Client: Which surface of the target does this nanobody cover?

Consultant: Mainly strands and their connecting loops, plus part of a helix, on a LytTR family transcriptional regulator from Burkholderiales. All structures and binding outcomes here are predicted, not measured.

Client: The target sequence is: MTVRYLIVDDEAPSRANLRLALAAHPDWRLVAECDGTAAARAALAAQDVDVIFLDIQMPAESGLVLAREISRLPAPPLIVFVTAYSEHAIDAFEVHALDYLLKPLNDARLSQAVERIGAMLGQRQREAYGAALRDYVDAGADQAKAALERINVRSVGRIEQILVADILWIESAGNYVELHLAGRTVLHRITLNRLETLLAPDDFLRVHRGVIVRRGEIARLDAVGDGGYRLTLRCGAAVAVSERYLGALKSAM

The starting nanobody is: QVQLQESGGGLVQAGGSLRLSCTTSGLTFSVVLLSWFRQAPGEEREFVGAIEWIDGDTDYADSVKGRFTISRDNAKNTFYLQMNSLKTEDTAVYYCAAYQGEEYLRGSVQKYWGQGTQVTVSS

Co-folded model of the target and the binder:
């Protein structure tokens, strides 16, 4: 099946680099190169497009304005955001399970994106994708004051929405977190510190530099000798408590 | 099915170097992340570093950045932790781990552990 794609980026070298990198994927056909959102709107109105590679930072109009418009379509094309942004800006893409590419391009990351998009197009995952895109564009950086309600997690050929209400406790694994739900664990690329800023403090409590727990999951705190403590959760998990967090934990019990 | 086995641990003097190996079997194309953890006596297991399966990006705990390096050899089903400029506080049992997606549980991963190898750094 031929995948029809659009490139939207105000810089000609960036468009050329992406076009050349995608030449390694013969199933993919370039529909147009656009130097801004106006040209992109025209191309979208004129032709069927399955995928858009969309630069966020463009001088006249941000790519996010176009992304918001696309999110309202009944069957939106898939978007791969292309950015030179710092790793901090990338956390928002990860929380919403959106595809992105960093400049300068990484062939492994591009191939990964191509593979995921092909699987999503083949499995008719556009409804779940549209929801994830709308969540991202509606959140906005300045509007992050509202607590996160959903985390979109990508696997091969699908996006799964994890409700924050279903998360029992969270453990850090570097730039990833283990989200512990009833009967399963989900790995998601976000730092624990960043995720903590997105969670409702009425619902979640940090108990260790590497552990956040749902307040309602706290069942028992036991002293374990030498001044250490261990927290048992209602789900049966046991976690260590760091001295720094002990006061807040005792107050919450 | 999935098995991880560490090797290469031992006694080393402060300032020395040591290379740990983790030999894997049973990993599938759904593997996401390969990691090293360590646990000192009386303490909880802590993250040391990781390598992403697809693109090979690495990540390290602040306490080991610049001294430890993770690499892999897919032909040998092995990934490594090269530890340089070792300090006495690096003394621990080192564990390798793998996170692999579960085919039937959407978004879910299974975490697999090795049995651990002792590293002791003497002053």
């Amino acid at each position: 099946m031929t995948v029809r794609y659009l490139i939207v980026d105000d810089e000609a070298p960036s468009r050329a680099n992406l076009r050349l990198a995608l030449a390694a994927h013969p199933d993919w056909r370039l529909v147009a190169e656009c130097d801004g959102t106006a040209a992109a709107r025209a191309a979208l109105a004129a032709q069927d497009v399955d995928v858009i590679f969309l630069d966020i930072q463009m001088p006249a109009e941000s790519g996010l304005v176009l992304a918001r418009e696309i999110s309202r379509l009944p069957a939106p094309p898939l978007i791969v955001f292309v950015t030179a942004y710092s790793e901090h800006a990338i956390d928002a893409f990860e929380v919403h399970a959106l595809d992105y590419l960093l400049k300068p391009l990484n062939d492994a990351r591009l191939s990964q994106a191509v593979e995921r998009i092909g699987a999503m197009l083949g499995q008719r995952q556009r409804e779940a994708y549209g929801a994830a895109l709308r969540d991202y564009v509606d959140a906005g950086a300045d509007q992050a004051k509202a607590a996160l309600e959903r985390i979109n997690v990508r696997s091969v050929g699908r996006i799964e929405q994890i409700l924050v209400a279903d998360i029992l406790w969270i453990e850090s694994a570097g730039n990833y977190v283990e989200l512990h739900l009833a009967g399963r664990t989900v790995l998601h690329r976000i730092t624990l510190n960043r995720l903590e800023t997105l969670l409702a403090p009425d619902d979640f409590l940090r108990v260790h530099r590497g552990v956040i727990v749902r307040r309602g999951e706290i069942a028992r705190l036991d002293a374990v000798g030498d001044g250490g403590y261990r927290l048992t959760l209602r789900c049966g998990a046991a976690v260590a408590v760091s001295e720094r967090y002990l006061g807040a934990l005792k107050s919450a019990m | 099915q999935v098995q991880l086995q560490e090797s290469g641990g031992g006694l080393v003097q402060a300032g020395g170097s040591l290379r740990l190996s983790c030999t894997t079997s049973g990993l599938t194309f759904s593997v996401v992340l390969l990691s090293w953890f360590r646990q000192a006596p009386g303490e909880e297991r802590e993250f040391v570093g990781a390598i992403e399966w697809i693109d090979g990006d690495t990540d390290y705990a602040d306490s080991v950045k610049g001294r430890f390096t993770i690499s892999r050899d897919n032909a040998k089903n092995t990934f490594y932790l090269q530890m340089n400029s070792l300090k006495t506080e690096d003394t621990a049992v080192y564990y390798c781990a793998a996170y692999q997606g579960e085919e039937y549980l959407r978004g879910s991963v299974q975490k697999y552990w090795g049995q651990g190898t002792q590293v002791t750094v003497s002053s």

Numbering is sequential along each chain, without an antibody scheme, and each round changes the best design so far, the template. If the template acquires D57G, which way would binding move?

Consultant: Probably nowhere. The pose shifts, but neither aspartate nor glycine at this CDR2 position holds a steady target contact. The template stays.

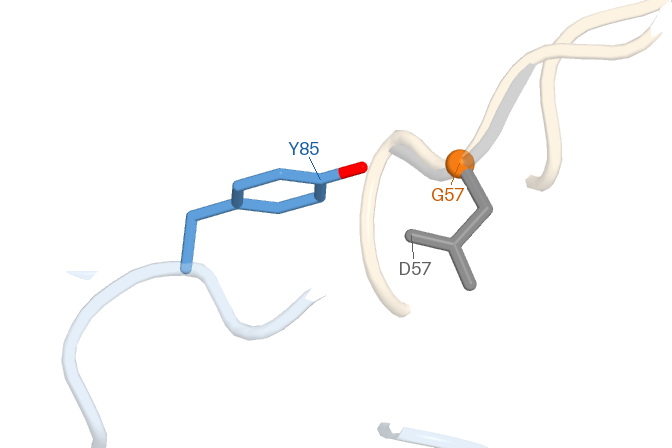
D57G near target Tyr85, with old side chains gray, new ones orange and target residues blue. In every panel, a dashed line is a polar contact in that particular model; the description keeps to bonds found in a majority of the models.

Client: True or false: R106F with S108N alters binding very little.

Consultant: False; predicted binding deteriorates, so both are dropped. In CDR3, Phe106 rests against target Ser155, replacing a backbone hydrogen bond to target Arg184. Asn108 keeps serine's bond to Arg184 and adds packing. Neither change can be blamed alone.

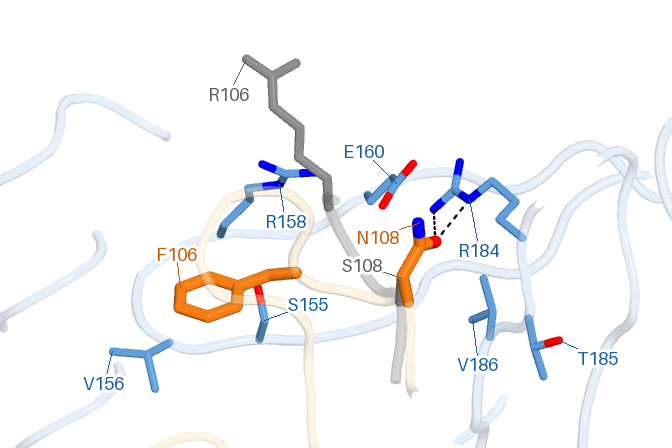
R106F and S108N near target Ser155 and Arg184.

Client: Is D55S with G107V predicted to strengthen or weaken binding?

Consultant: To strengthen it, and both enter the template. CDR2 position 55 gives up its salt bridge to target Arg109. In CDR3, glycine's backbone bond to target Glu160 gives way to valine packing against Val153 and Glu160, with a backbone bond to Arg184. The pose shifts: binder Ser108 loses its Arg184 bond, while binder Arg106 gains backbone bonds to target Ser155 and Leu187. Valine may seat the loop better, though its effect is not isolated.

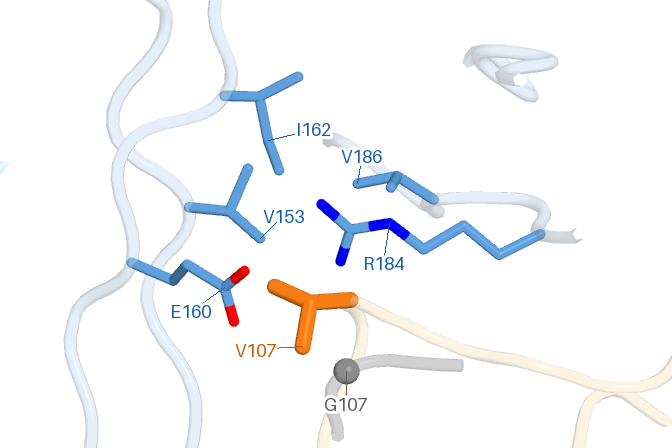
G107V near target Val153, Glu160 and Arg184.

Client: Does V109S improve recognition of the target?

Consultant: No, predicted recognition worsens sharply. Val109 in CDR3 pairs backbones with target Thr185 and packs against Thr185 and Leu187. Serine yields no reliable pose, perhaps for lack of that nonpolar bulk. Valine stays.

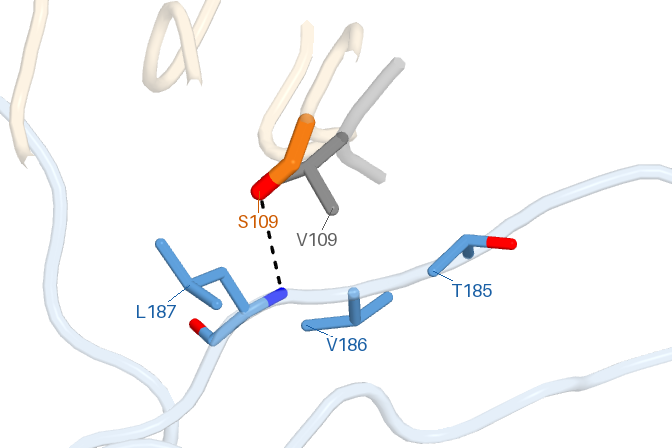
V109S near target Thr185 and Leu187.

Client: Suppose the template takes L33V, S55V and Y99L. Where would binding go?

Consultant: Steeply downward, most likely, so none is kept. Leu33 in CDR1 lies against target Tyr176 and Leu187, Tyr99 in CDR3 hydrogen-bonds to target Glu178 and also covers Leu187, and Ser55 only grazes the target. The variant cannot be placed confidently. Poorer packing around Leu187 is one possible cause.

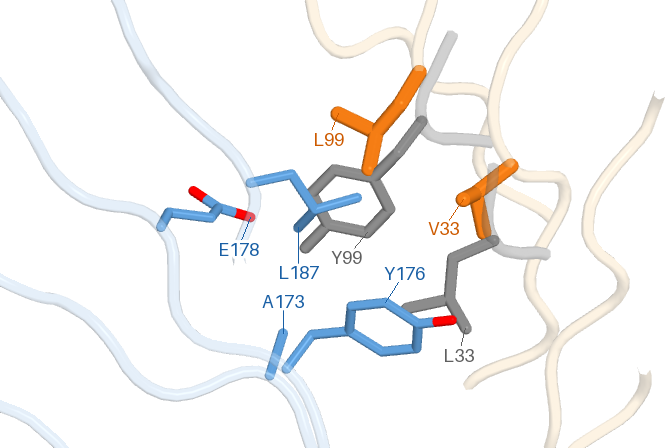
Y99L and L33V near target Tyr176, Glu178 and Leu187.

Client: True or false: D57E makes little difference.

Consultant: True, as modelled. In this template, Asp57 forms a salt bridge with target Arg189 and sits near the like charge of target Glu87. Glutamate keeps the bridge in a shifted pose and avoids that neighbour, without evident benefit. Aspartate stays.

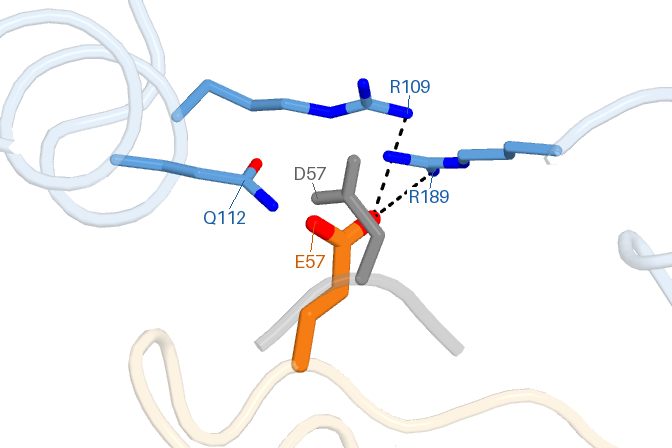
D57E near target Arg189.

Client: Should E52L with K111Y strengthen or weaken binding?

Consultant: It is predicted to weaken it greatly, leaving no dependable pose. Glu52 in CDR2 hydrogen-bonds to target Tyr176 and pairs with Arg189, while Lys111 in CDR3 pairs with target Glu178. Uncharged replacements cannot make those salt bridges, which may explain the loss. Both are discarded.

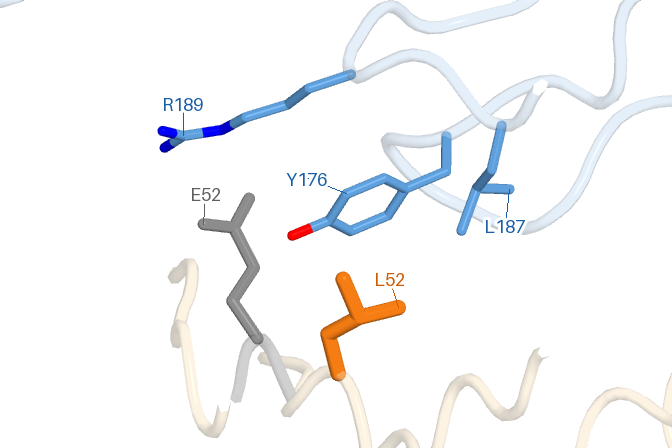
E52L near target Tyr176 and Arg189.

Client: Do V32I, L33M and S55D improve recognition?

Consultant: No; predicted recognition is about the same, and the template stands. In CDR1, position 32 still only brushes target Leu187, and methionine, also nonpolar, covers target Tyr176 and Leu187 as leucine does. Binder Asp55 rests on target Gln112, which serine merely skims.

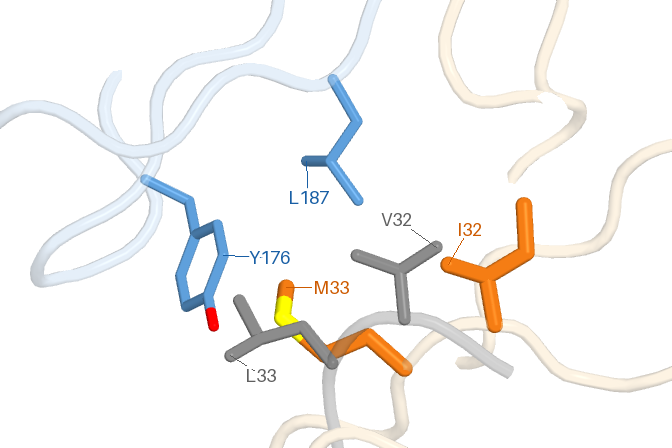
L33M and V32I near target Tyr176 and Leu187.

Client: With R106S, which way would binding move?

Consultant: It probably stays flat, so arginine remains. Serine gives up the backbone bonds to target Ser155 and Leu187, and other contacts go as the pose shifts. However, binder Leu105 now bonds to Ser155 through its backbone, and binder Ser108 to target Arg184, possibly compensating.

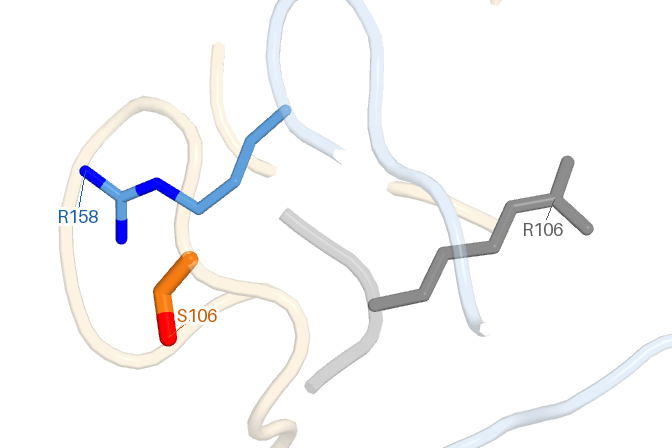
R106S near target Arg158.

Client: True or false: D59V, Y99K and V107Y together hardly affect binding.

Consultant: False; computed binding deteriorates badly, with no trustworthy pose. Asp59 in CDR2 hydrogen-bonds to target Asn175, which valine's side chain cannot do. Lysine removes the binder's ring from target Glu178 and Leu187, and Tyr107 might crowd the space by target Val153. Any could be responsible, and none is kept.

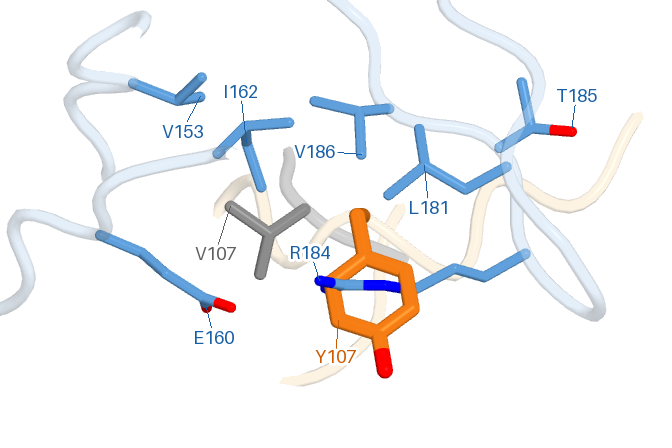
V107Y near target Val153, Glu160 and Ile162.

Client: Is L105S expected to strengthen or weaken binding?

Consultant: It is expected to strengthen it, and it joins the template. Leucine in CDR3 leans on target Ser155 and Arg158, whereas serine hydrogen-bonds to target Glu160. Binder Glu103 also gains a backbone bond to Arg158. A small hydroxyl side chain seems to suit this polar patch better.

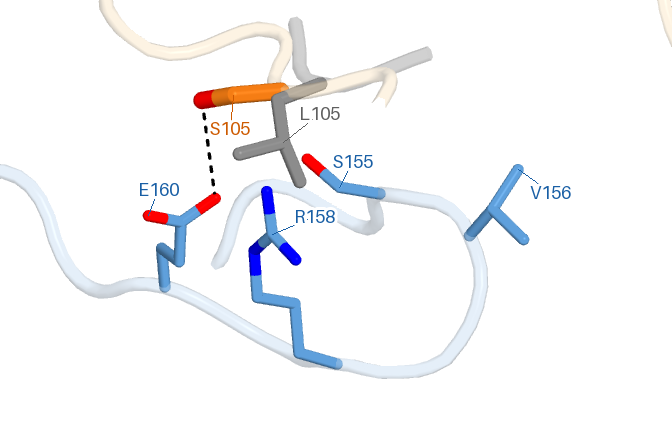
L105S near target Ser155, Arg158 and Glu160.

Client: Do E52Q, Y104G and R106F confer better recognition?

Consultant: Yes, predicted recognition improves, and all three carry forward. Gln52 keeps the hydrogen bond to target Tyr176. In CDR3, Gly104 replaces tyrosine's packing on target Val156 with backbone pairing. Phe106 retains arginine's backbone bonds and extends its packing from target Leu187 to Arg154 and Ser155. Binder Asp57 and Asp59 gain salt bridges to target Arg116 and Arg189 respectively, though Asp59 loses a bond to Asn175. Glycine's flexibility and the ring's broad face may both help, but the credit cannot be divided.

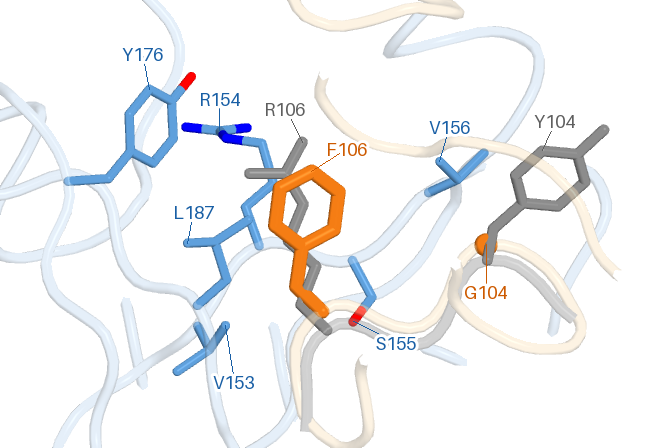
R106F and Y104G near target Arg154, Ser155, Val156 and Leu187.

Client: If the template acquires L33Y, where does binding go?

Consultant: Far downward, most likely, so leucine stays. Tyrosine still contacts target Tyr176 and Leu187 and adds a hydrogen bond to the backbone of Ala173, but binder Gln52 loses its bond to Tyr176. The rigid ring may be too bulky where flexible methionine appears tolerated.

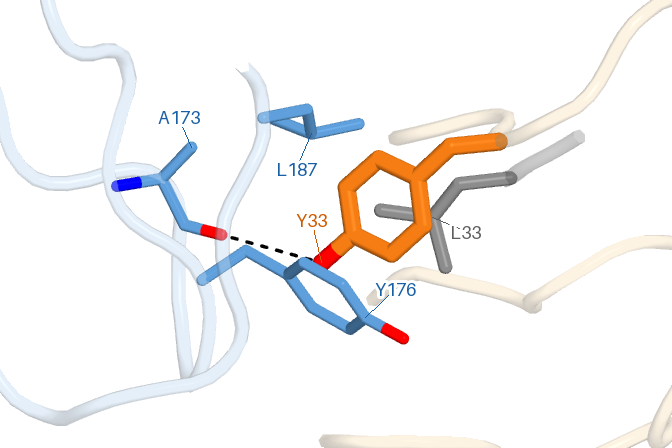
L33Y near target Ala173, Tyr176 and Leu187.

Client: True or false: V109T changes binding very little.

Consultant: False; predicted binding falls sharply, and valine is retained. Threonine keeps the backbone pairing with target Thr185 and contact with Leu187, but loses the packing against Thr185. The pose shifts, and despite some new contacts, binder Glu44 and Asp57 lose salt bridges to target Arg209 and Arg116. Together with serine's result, this suggests the site disfavors a hydroxyl.

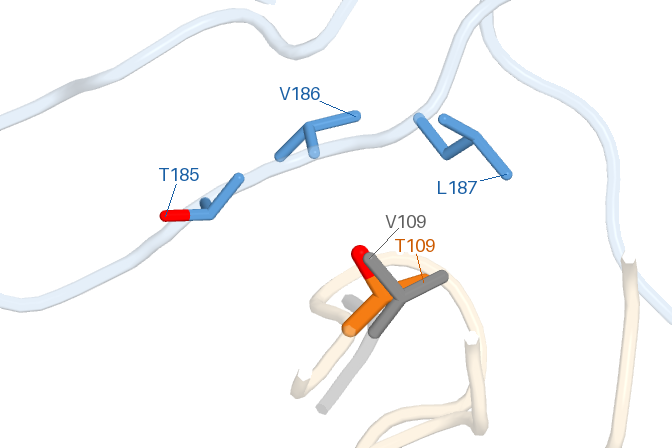
V109T near target Thr185 and Leu187.

Client: Would I54G, Q100L and E103N strengthen or weaken binding?

Consultant: Neither; predicted binding stays about level, and the template is unchanged. CDR2 position 54 loses its packing against target Val156. In CDR3, position 100 has no steady contact either way, and Asn103 keeps the bond to target Arg158, which uses the binder's backbone.

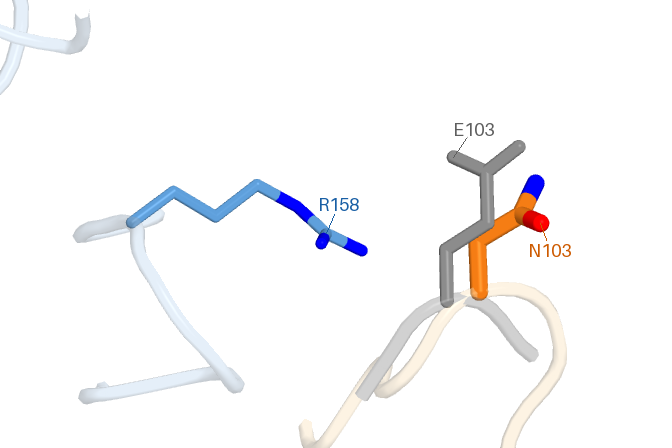
E103N near target Arg158.

Client: Does S108N alone improve recognition?

Consultant: No; modelled recognition is essentially unaffected. Either side chain only grazes target Arg184 and Thr185, so serine stays.

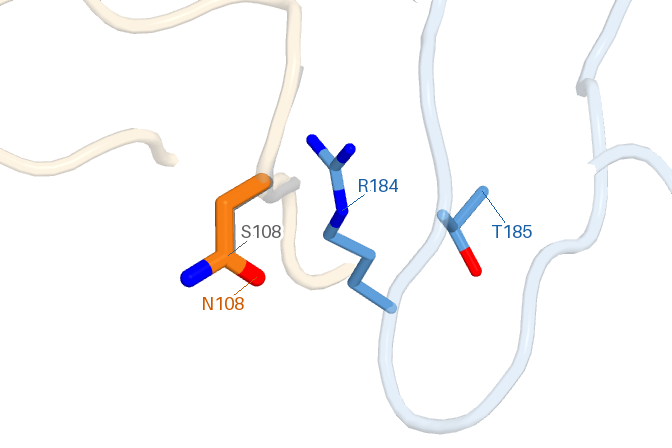
S108N near target Arg184 and Thr185.

Client: Which design comes out best overall?

Consultant: The one carrying E52Q, D55S, Y104G, L105S, R106F and G107V. It is predicted to bind far better than the start, with a confidently modelled interface.

Its sequence is: QVQLQESGGGLVQAGGSLRLSCTTSGLTFSVVLLSWFRQAPGEEREFVGAIQWISGDTDYADSVKGRFTISRDNAKNTFYLQMNSLKTEDTAVYYCAAYQGEEGSFVSVQKYWGQGTQVTVSS

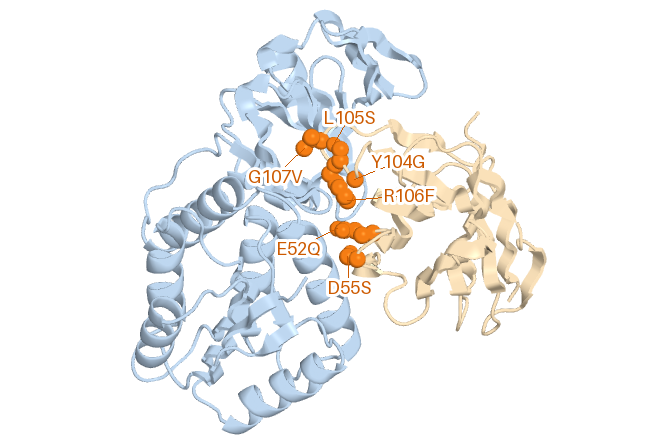
The final complex, with the target pale blue, the binder pale orange and side chains that differ from the start as orange spheres.

Client: So what does this target want from a binder?

Consultant: The predictions favor a CDR3 that pairs its backbone with target Val156, Thr185 and Leu187, while binder Leu33, Tyr99, Phe106 and Val109 surround the Leu187 side chain. Single changes give the clearest support for nonpolar valine at binder position 109, leucine over tyrosine at 33, and small, polar serine at 105. Gly104, Phe106 and Val107 succeed within combinations, and Phe106 also appears in a losing pair, so context may matter.

Around that core, they favor keeping polar partners: binder Gln52 for target Tyr176, binder Asp59 for target Arg189, and binder Tyr99 and Lys111 for target Glu178, although this evidence comes from grouped changes. Binder positions 54, 57, 100, 103 and 108 look more forgiving. They argue against a hydroxyl at 109, a bulky ring at 33, and stripping several polar partners at once.